User: The target is the sporulation and cell division protein SsgA from Actinomycetospora.

Target sequence: MRVPVVLELVRADRPPVPARVELRYTGAEPYAVLLAFPTAHAREVVWRFSRALLAQGLIEAAGEGDVRLRPLDAPGPDEVVEIELRSPGERALFRAPHEVLRAYLARTQEHIAFGTEHEWLDLDHAVAMLRLAPPTSGVRDVG

Starting nanobody, numbered sequentially along the chain: DVQLQASGGGSVQAGGSLRLSCVASQNISSFISIGWYRQVPGSQRERVALIIAGREIYAGSVEGRFTISRDNAKNSIYLQMNNLKPEDSAVYYCRAMDLNVYWGQGTQVTVSS

In silico complex, binder last:
Amino acid sequence: MRVPVVLELVRADRPPVPARVELRYTGAEPYAVLLAFPTAHAREVVWRFSRALLAQGLIEAAGEGDVRLRPLDAPGPDEVVEIELRSPGERALFRAPHEVLRAYLARTQEHIAFGTEHEWLDLDHAVAMLRLAPPTSGVRDVG
Amino acid sequence: DVQLQASGGGSVQAGGSLRLSCVASQNISSFISIGWYRQVPGSQRERVALIIAGREIYAGSVEGRFTISRDNAKNSIYLQMNNLKPEDSAVYYCRAMDLNVYWGQGTQVTVSS
Repeated sequence: MRVPVVLELVRADRPPVPARVELRYTGAEPYAVLLAFPTAHAREVVWRFSRALLAQGLIEAAGEGDVRLRPLDAPGPDEVVEIELRSPGERALFRAPHEVLRAYLARTQEHIAFGTEHEWLDLDHAVAMLRLAPPTSGVRDVG
Repeated sequence: DVQLQASGGGSVQAGGSLRLSCVASQNISSFISIGWYRQVPGSQRERVALIIAGREIYAGSVEGRFTISRDNAKNSIYLQMNNLKPEDSAVYYCRAMDLNVYWGQGTQVTVSS
């Protein structure tokens, strides 16, 4: 499952700019969500973090390793979630509409319900061992 | 359209117990989160206990005294409130979230000294 979204990249001394990214979810990794950023030369950087962390970050500030989420502003249609991504010597701040993240999580829930993820790992692991897929370049695992 | 029906409020002396119930009009396993908030007049609603992503989280002020649980067959969640204190007096609301956010009507809990 792939969902194109537009986030706001927060910049310290300048207005925020749009960032076109892709939210992904696969049964091969039922506990994880993927946030893919296009880079130069037809490459991408993929941030991998806990689906439970994303869900908790819609309610209150939450963090695991290099990924932190925090809801901003009062509840309502304009509510946003701040997403902080840390890397060595840098950090990036993004703002996502709360509704966009809710809709994405709802779709992952329809695919694999929370609390049933373990039922998918044994099958997907066995299939992956038989096929041996190559790793993707630029993947970051934060949880 | 999702409906949430909260019940089980009442009056109790400090140290007592109450059990709140919330019945949803749909399968509760379909929600990203479901749980309880409370509000004292003049204050904002505060989180009491939630089931989110298969995990239970509690406000620090109620941890160890309150237990959230669910019964998927009855589309219901419960809040067992033990060792109640006067500061627990509030209107308690059931809340659920999927694509949208849903609130139930409140149920009054009153704890007297």

Advisor: Every structure here, and every verdict on whether binding rises, falls or holds, is computed rather than measured.

User: The first trial is Ile52→Phe in the binder's CDR2, where isoleucine rests against the target's helical Ala55 and Ile59. Does predicted binding go down?

Advisor: Yes, it drops sharply, and the complex can no longer be modelled reliably. The rigid aromatic ring is probably too bulky to fit against the helix. The starting design remains the template, the best so far, on which each mutation is made.

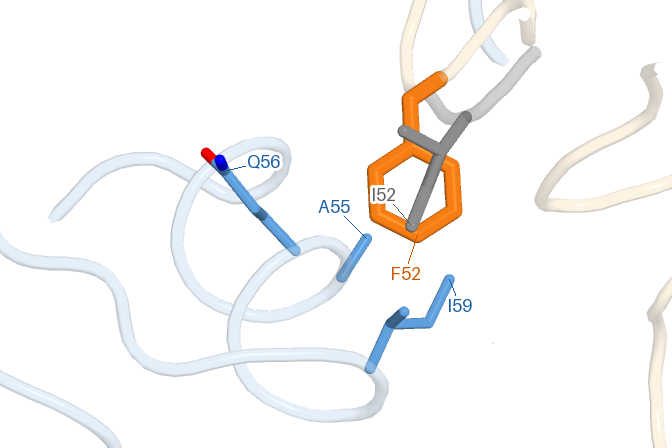
Ile52→Phe near the target's Ala55, Gln56 and Ile59, with the old side chain gray, the new one orange and target residues blue. The close-ups each come from a single predicted structure, whose polar contacts are dashed; the text counts only contacts that most of the models share.

User: The binder's neighboring Ala53 nestles against the target's Ala52 and Phe114. Does Ala53→Met make it stickier?

Advisor: No, it is predicted to be far less sticky, with no trustworthy placement on the target. A space that suits a methyl group may have no room for methionine's long chain.

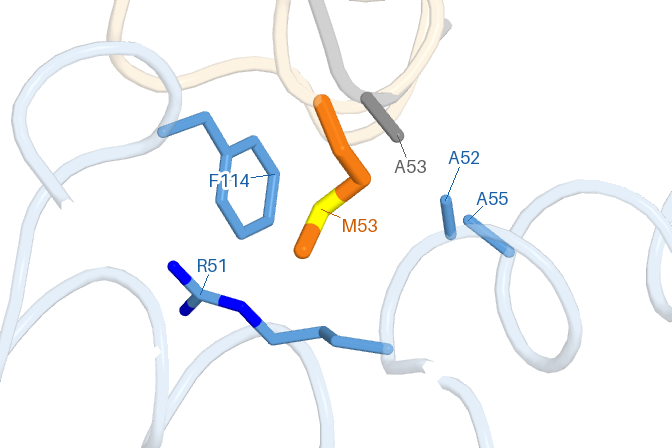
Ala53→Met with the target's Arg51, Ala52, Ala55 and Phe114.

User: In CDR1, Ser30 only grazes the target's Gln109. Does Ser30→Ala give better affinity than the template has?

Advisor: No, predicted affinity is about equal, so the template keeps serine. Alanine brushes Gln109 just as lightly, suggesting that the hydroxyl contributes little.

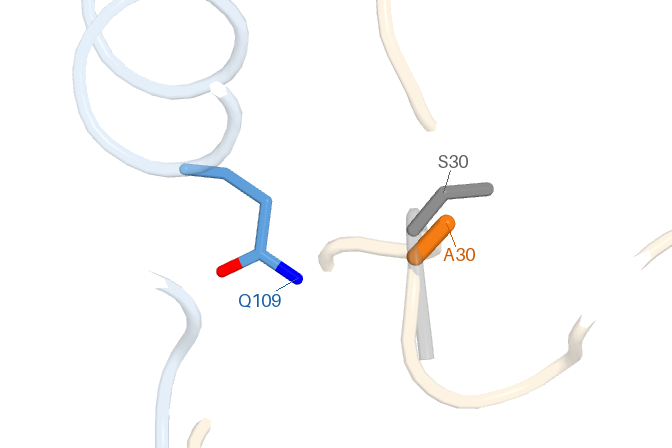
Ser30→Ala beside the target's Gln109.

User: Back at the binder's Ala53, set against the target's Ala52 and Phe114, does Ala53→Val impair binding?

Advisor: Yes, predicted binding is impaired, though less severely than with methionine, and the binder's placement is again uncertain. Even a compact branched side chain seems too large here, so alanine stays.

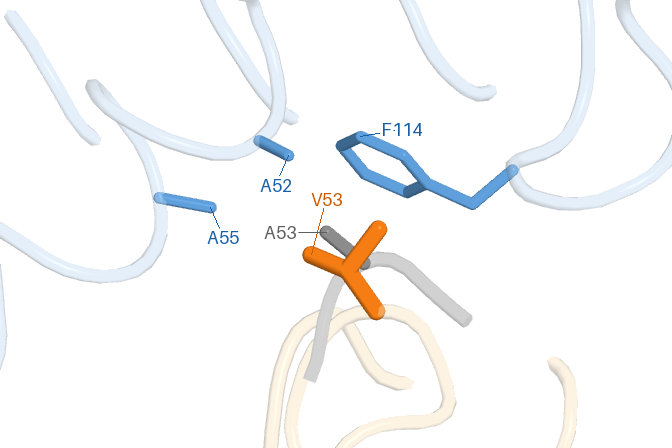
Ala53→Val with the target's Ala52, Ala55 and Phe114.

User: Ile32 in CDR1 leans on Leu105 in a target helix. Can Ile32→Trp be regarded as beneficial?

Advisor: No, it is predicted to be detrimental and is dropped. There is no dependable model of the bound state to inspect, but tryptophan's double ring plausibly crowds a spot where an aliphatic side chain fits.

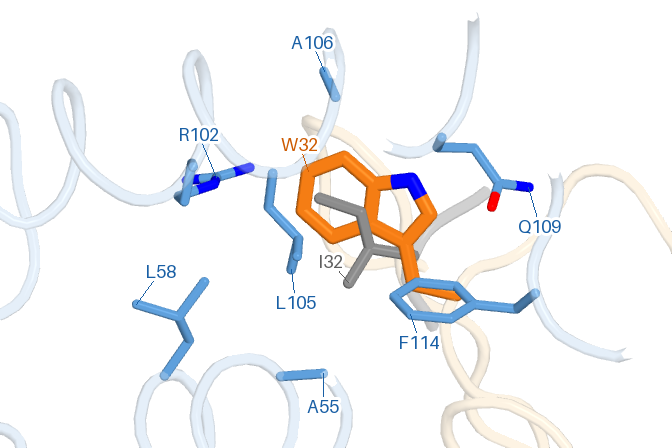
Ile32→Trp among the target's Ala55, Leu58, Arg102, Leu105, Ala106, Gln109 and Phe114.

User: Gly54 in CDR2 makes only glancing contact with the target's Phe114. Is binding preserved in the Gly54→Leu variant?

Advisor: Yes, it is essentially preserved in the prediction. Leucine lies against the target's Phe114 and Gly115, so there is room here, but the extra contact brings no clear gain. The template is unchanged.

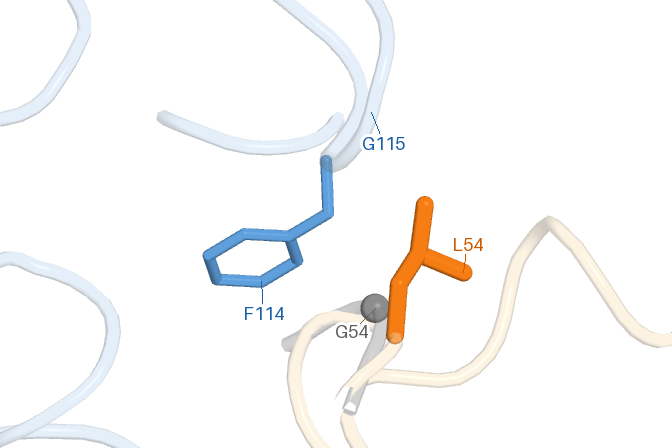
Gly54→Leu next to the target's Phe114 and Gly115.

User: In CDR3, Leu99 forms a backbone hydrogen bond to the target's Arg102 and sits against its Ala103. After Leu99→Ser, does binding go down?

Advisor: No, predicted binding goes up by a large margin, and this variant becomes the template. Serine keeps the backbone hydrogen bond while giving up the packing against Ala103. The contacts alone don't explain the gain. Perhaps a small polar residue lets the loop settle against the helix more comfortably than leucine does.

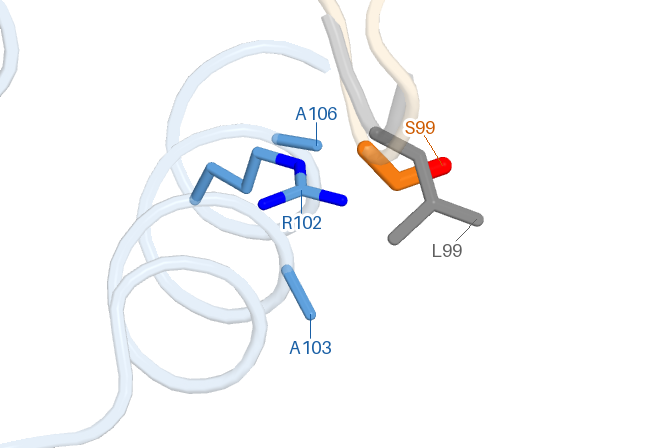
Leu99→Ser with the target's Arg102, Ala103 and Ala106.

User: The binder's Ser30 still just skims the target's Gln109. Does Ser30→Arg make the nanobody stickier?

Advisor: No, it is modelled as about equally sticky and is not kept. Arginine makes the same faint contact with Gln109, and its extra length and charge probably point into solvent.

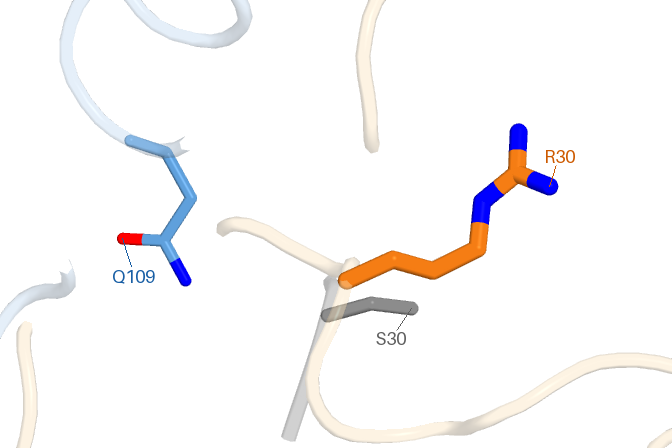
Ser30→Arg beside the target's Gln109.

User: Next along CDR1, Phe31 also hardly reaches the target's Gln109. Does Phe31→Met give better affinity than the template has?

Advisor: No, computed affinity is about equal, and phenylalanine stays. Methionine is just as marginal to the interface, so the aromatic ring appears to do little for recognition.

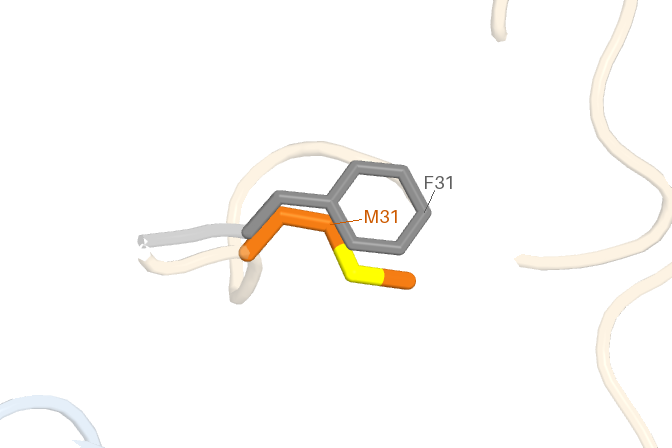
Phe31→Met, with no target residue close enough to be drawn.

User: The binder's Ile52 lies against the target's Ala55 and Ile59. Does Ile52→Val impair binding?

Advisor: No, it improves predicted binding and joins Ser99 in the template. Valine retains both contacts, and the binder's Ile32 now also reaches the target's Arg102. Taken with the phenylalanine result, this suggests a tight site where a slightly smaller hydrophobic group lets the nanobody seat better.

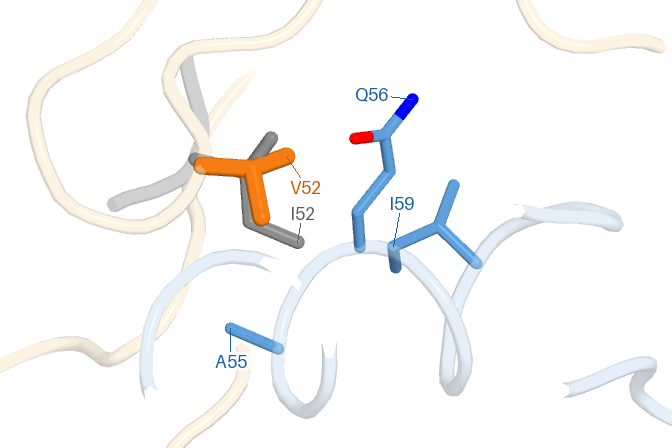
Ile52→Val near the target's Ala55, Gln56 and Ile59.

User: Val101 in CDR3 rests on the target's Arg102. Can Val101→Ile be regarded as beneficial?

Advisor: Yes, it is predicted to be beneficial and is carried forward. Isoleucine keeps the Arg102 contact and extends to Asp78 in a target loop, while the binder's Arg95 gains a salt bridge to that same aspartate. Charged residues also have carbon segments to pack against, and the added carbon likely fills space between these two, perhaps steadying the loop for Arg95.

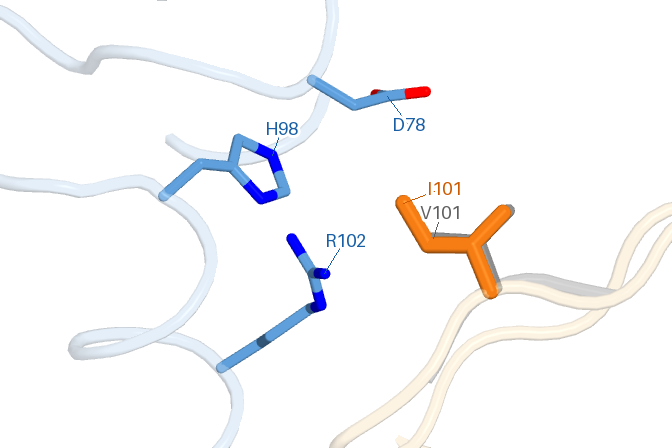
Val101→Ile with the target's Asp78, His98 and Arg102.

User: Asp98 in CDR3 is only loosely in touch with the target's Arg102 and Ala106. Is binding preserved in the Asp98→Asn variant?

Advisor: Yes, the prediction leaves it essentially preserved, and the template keeps aspartate. Asparagine has the same slight contacts. Despite the nearby arginine, the negative charge seems to matter little.

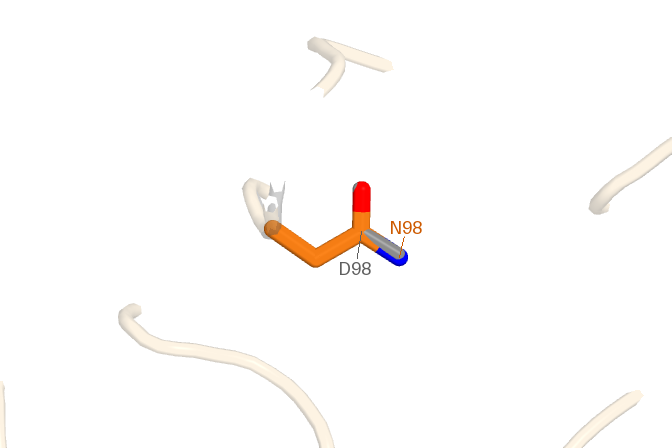
Asp98→Asn, with no target residue near enough to be shown.

User: The binder's Ile101 sits against the target's Asp78 and Arg102. After Ile101→Gln, does binding go down?

Advisor: Yes, predicted binding falls steeply, so isoleucine stays. Glutamine still touches Arg102 but loses Asp78, and the binder's Arg95 loses its salt bridge. The binder's Ser99 also slips off the target's Ala103, which it touches in the current template, while its Leu50 gains contact with the target's Ile59. A flexible polar side chain apparently cannot replace the branched hydrophobic one, even between charged neighbors.

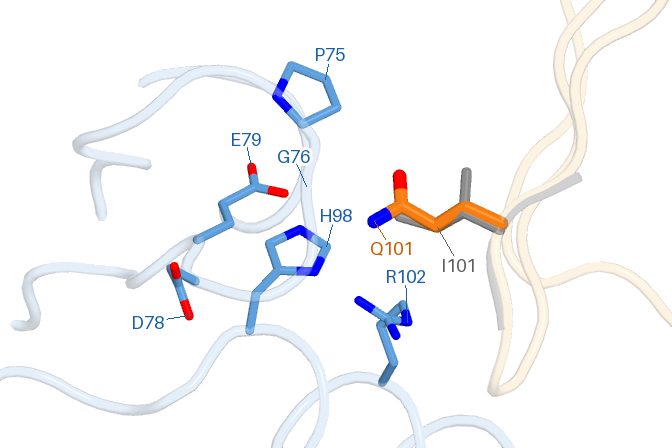
Ile101→Gln among the target's Pro75, Gly76, Asp78, Glu79, His98 and Arg102.

User: Ile57 in CDR2 sits at the fringe of the target's Ile59 and Glu60. Does Ile57→Lys make the binder stickier?

Advisor: No, it is predicted to be about equally sticky and is not adopted. Lysine forms a salt bridge with Glu60. Elsewhere, the binder's Arg47 packs against the target's Ile59 and hydrogen-bonds to its backbone, and the binder's Ser30 gains a backbone hydrogen bond to the target's Gln109. Exposed polar contacts like these may only just repay the cost of displacing water.

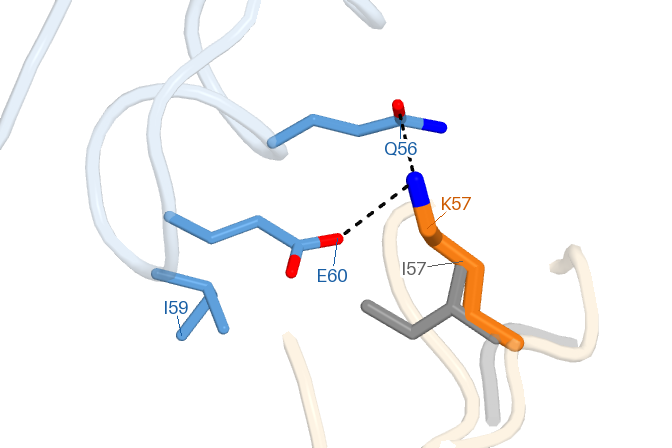
Ile57→Lys near the target's Gln56, Ile59 and Glu60.

User: With the binder's Ser30 only brushing the target's Gln109, does Ser30→Thr give better affinity than the template has?

Advisor: No, expected affinity is about equal, so serine remains. Threonine makes a backbone hydrogen bond to Gln109 without a clear benefit. Alanine, arginine and threonine all being neutral suggests a permissive position at the rim.

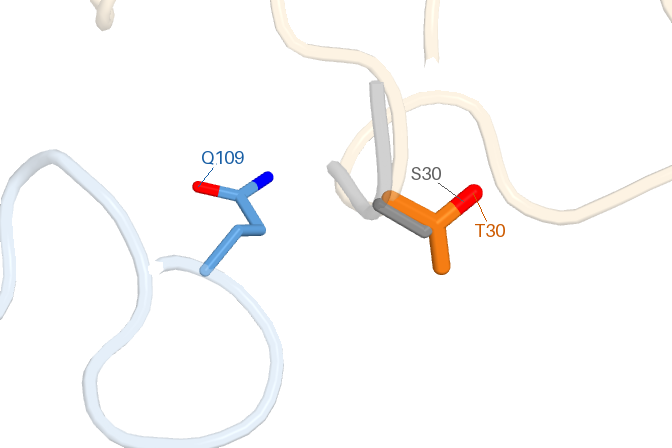
Ser30→Thr beside the target's Gln109.

User: The binder's Ile32 now contacts the target's Arg102, Leu105, Ala106 and Phe114. Does Ile32→Val impair binding?

Advisor: No, predicted binding is left intact, though with no gain the template stays as it is. Valine holds on to Leu105 and Phe114 and lets go of Arg102 and Ala106. The retained hydrophobic contacts seem sufficient, and this site appears to accept a little shrinkage more readily than tryptophan's bulk.

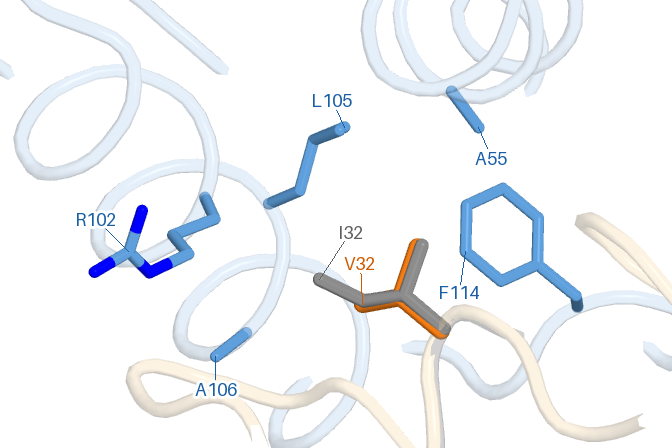
Ile32→Val with the target's Ala55, Arg102, Leu105, Ala106 and Phe114.

User: Returning to the binder's Ile101, which lies against the target's Asp78 and Arg102, can Ile101→Glu be regarded as beneficial?

Advisor: No, it is predicted to be strongly detrimental. Glutamate keeps contact with Arg102 but loses Asp78 and brings its negative charge close to the target's Glu79. The binder's Arg95 again loses its salt bridge, and its Leu50 again meets the target's Ile59. Repulsion may contribute, but neutral glutamine also fares very poorly, so losing the hydrophobic fit and the salt bridge is the likelier shared cause.

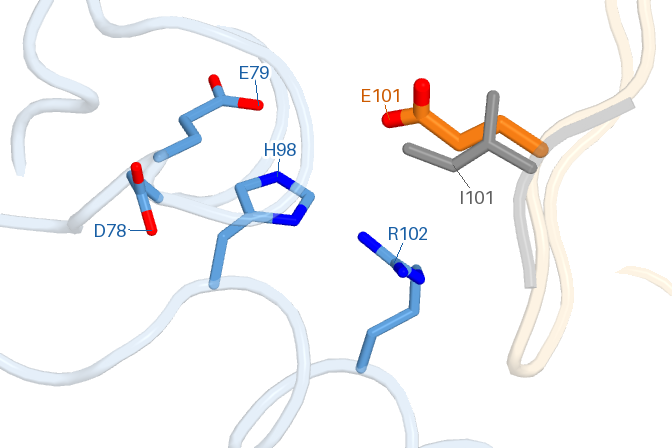
Ile101→Glu with the target's Asp78, Glu79, His98 and Arg102.

User: Which design comes out best overall?

Advisor: The one carrying Leu99→Ser, Ile52→Val and Val101→Ile. It is predicted to bind far better than the starting nanobody, with a confidently modelled interface.

Its sequence is: DVQLQASGGGSVQAGGSLRLSCVASQNISSFISIGWYRQVPGSQRERVALIVAGREIYAGSVEGRFTISRDNAKNSIYLQMNNLKPEDSAVYYCRAMDSNIYWGQGTQVTVSS

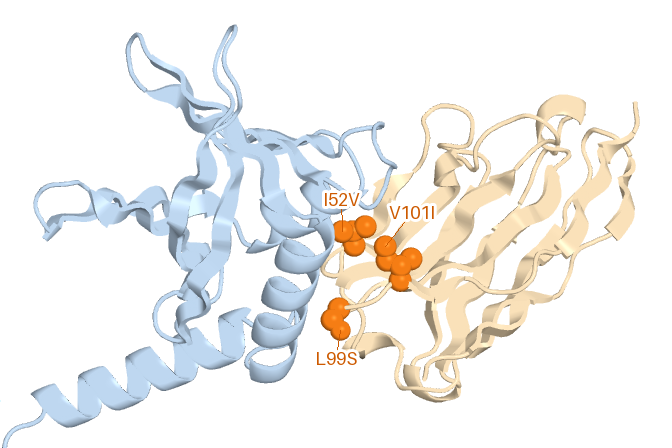
The whole final complex, with the target pale blue, the binder pale orange and side chains that differ from the start as orange spheres.

User: What does this target want from a binder?

Advisor: The predictions favor small to medium side chains fitted closely to its helices. In CDR2, that means valine at binder position 52, against the target's Ala55 and Ile59, and alanine at 53, against its Ala52 and Phe114. In CDR1, isoleucine or valine at 32 covers the target's Leu105 and Phe114.

In CDR3, they favor serine over leucine at 99, with its backbone hydrogen bond to the target's Arg102. They also favor isoleucine at 101, between the target's Asp78 and Arg102, accompanied by the salt bridge from the binder's Arg95 to Asp78.

Other modelled contacts come from binder residues that no trial varies. Met97 lies against the target's Leu58 and Arg102, Arg47 forms a salt bridge with its Glu60, and Ser29 and Arg55 hydrogen-bond to its Gln109 and Gln56, respectively.

Binder positions 30, 31, 54, 57 and 98 tolerate the substitutions tried, but added contacts there bring no clear predicted gain. The predictions argue against large aromatic rings at 32 and 52, side chains bigger than alanine at 53, and polar or acidic replacements at 101.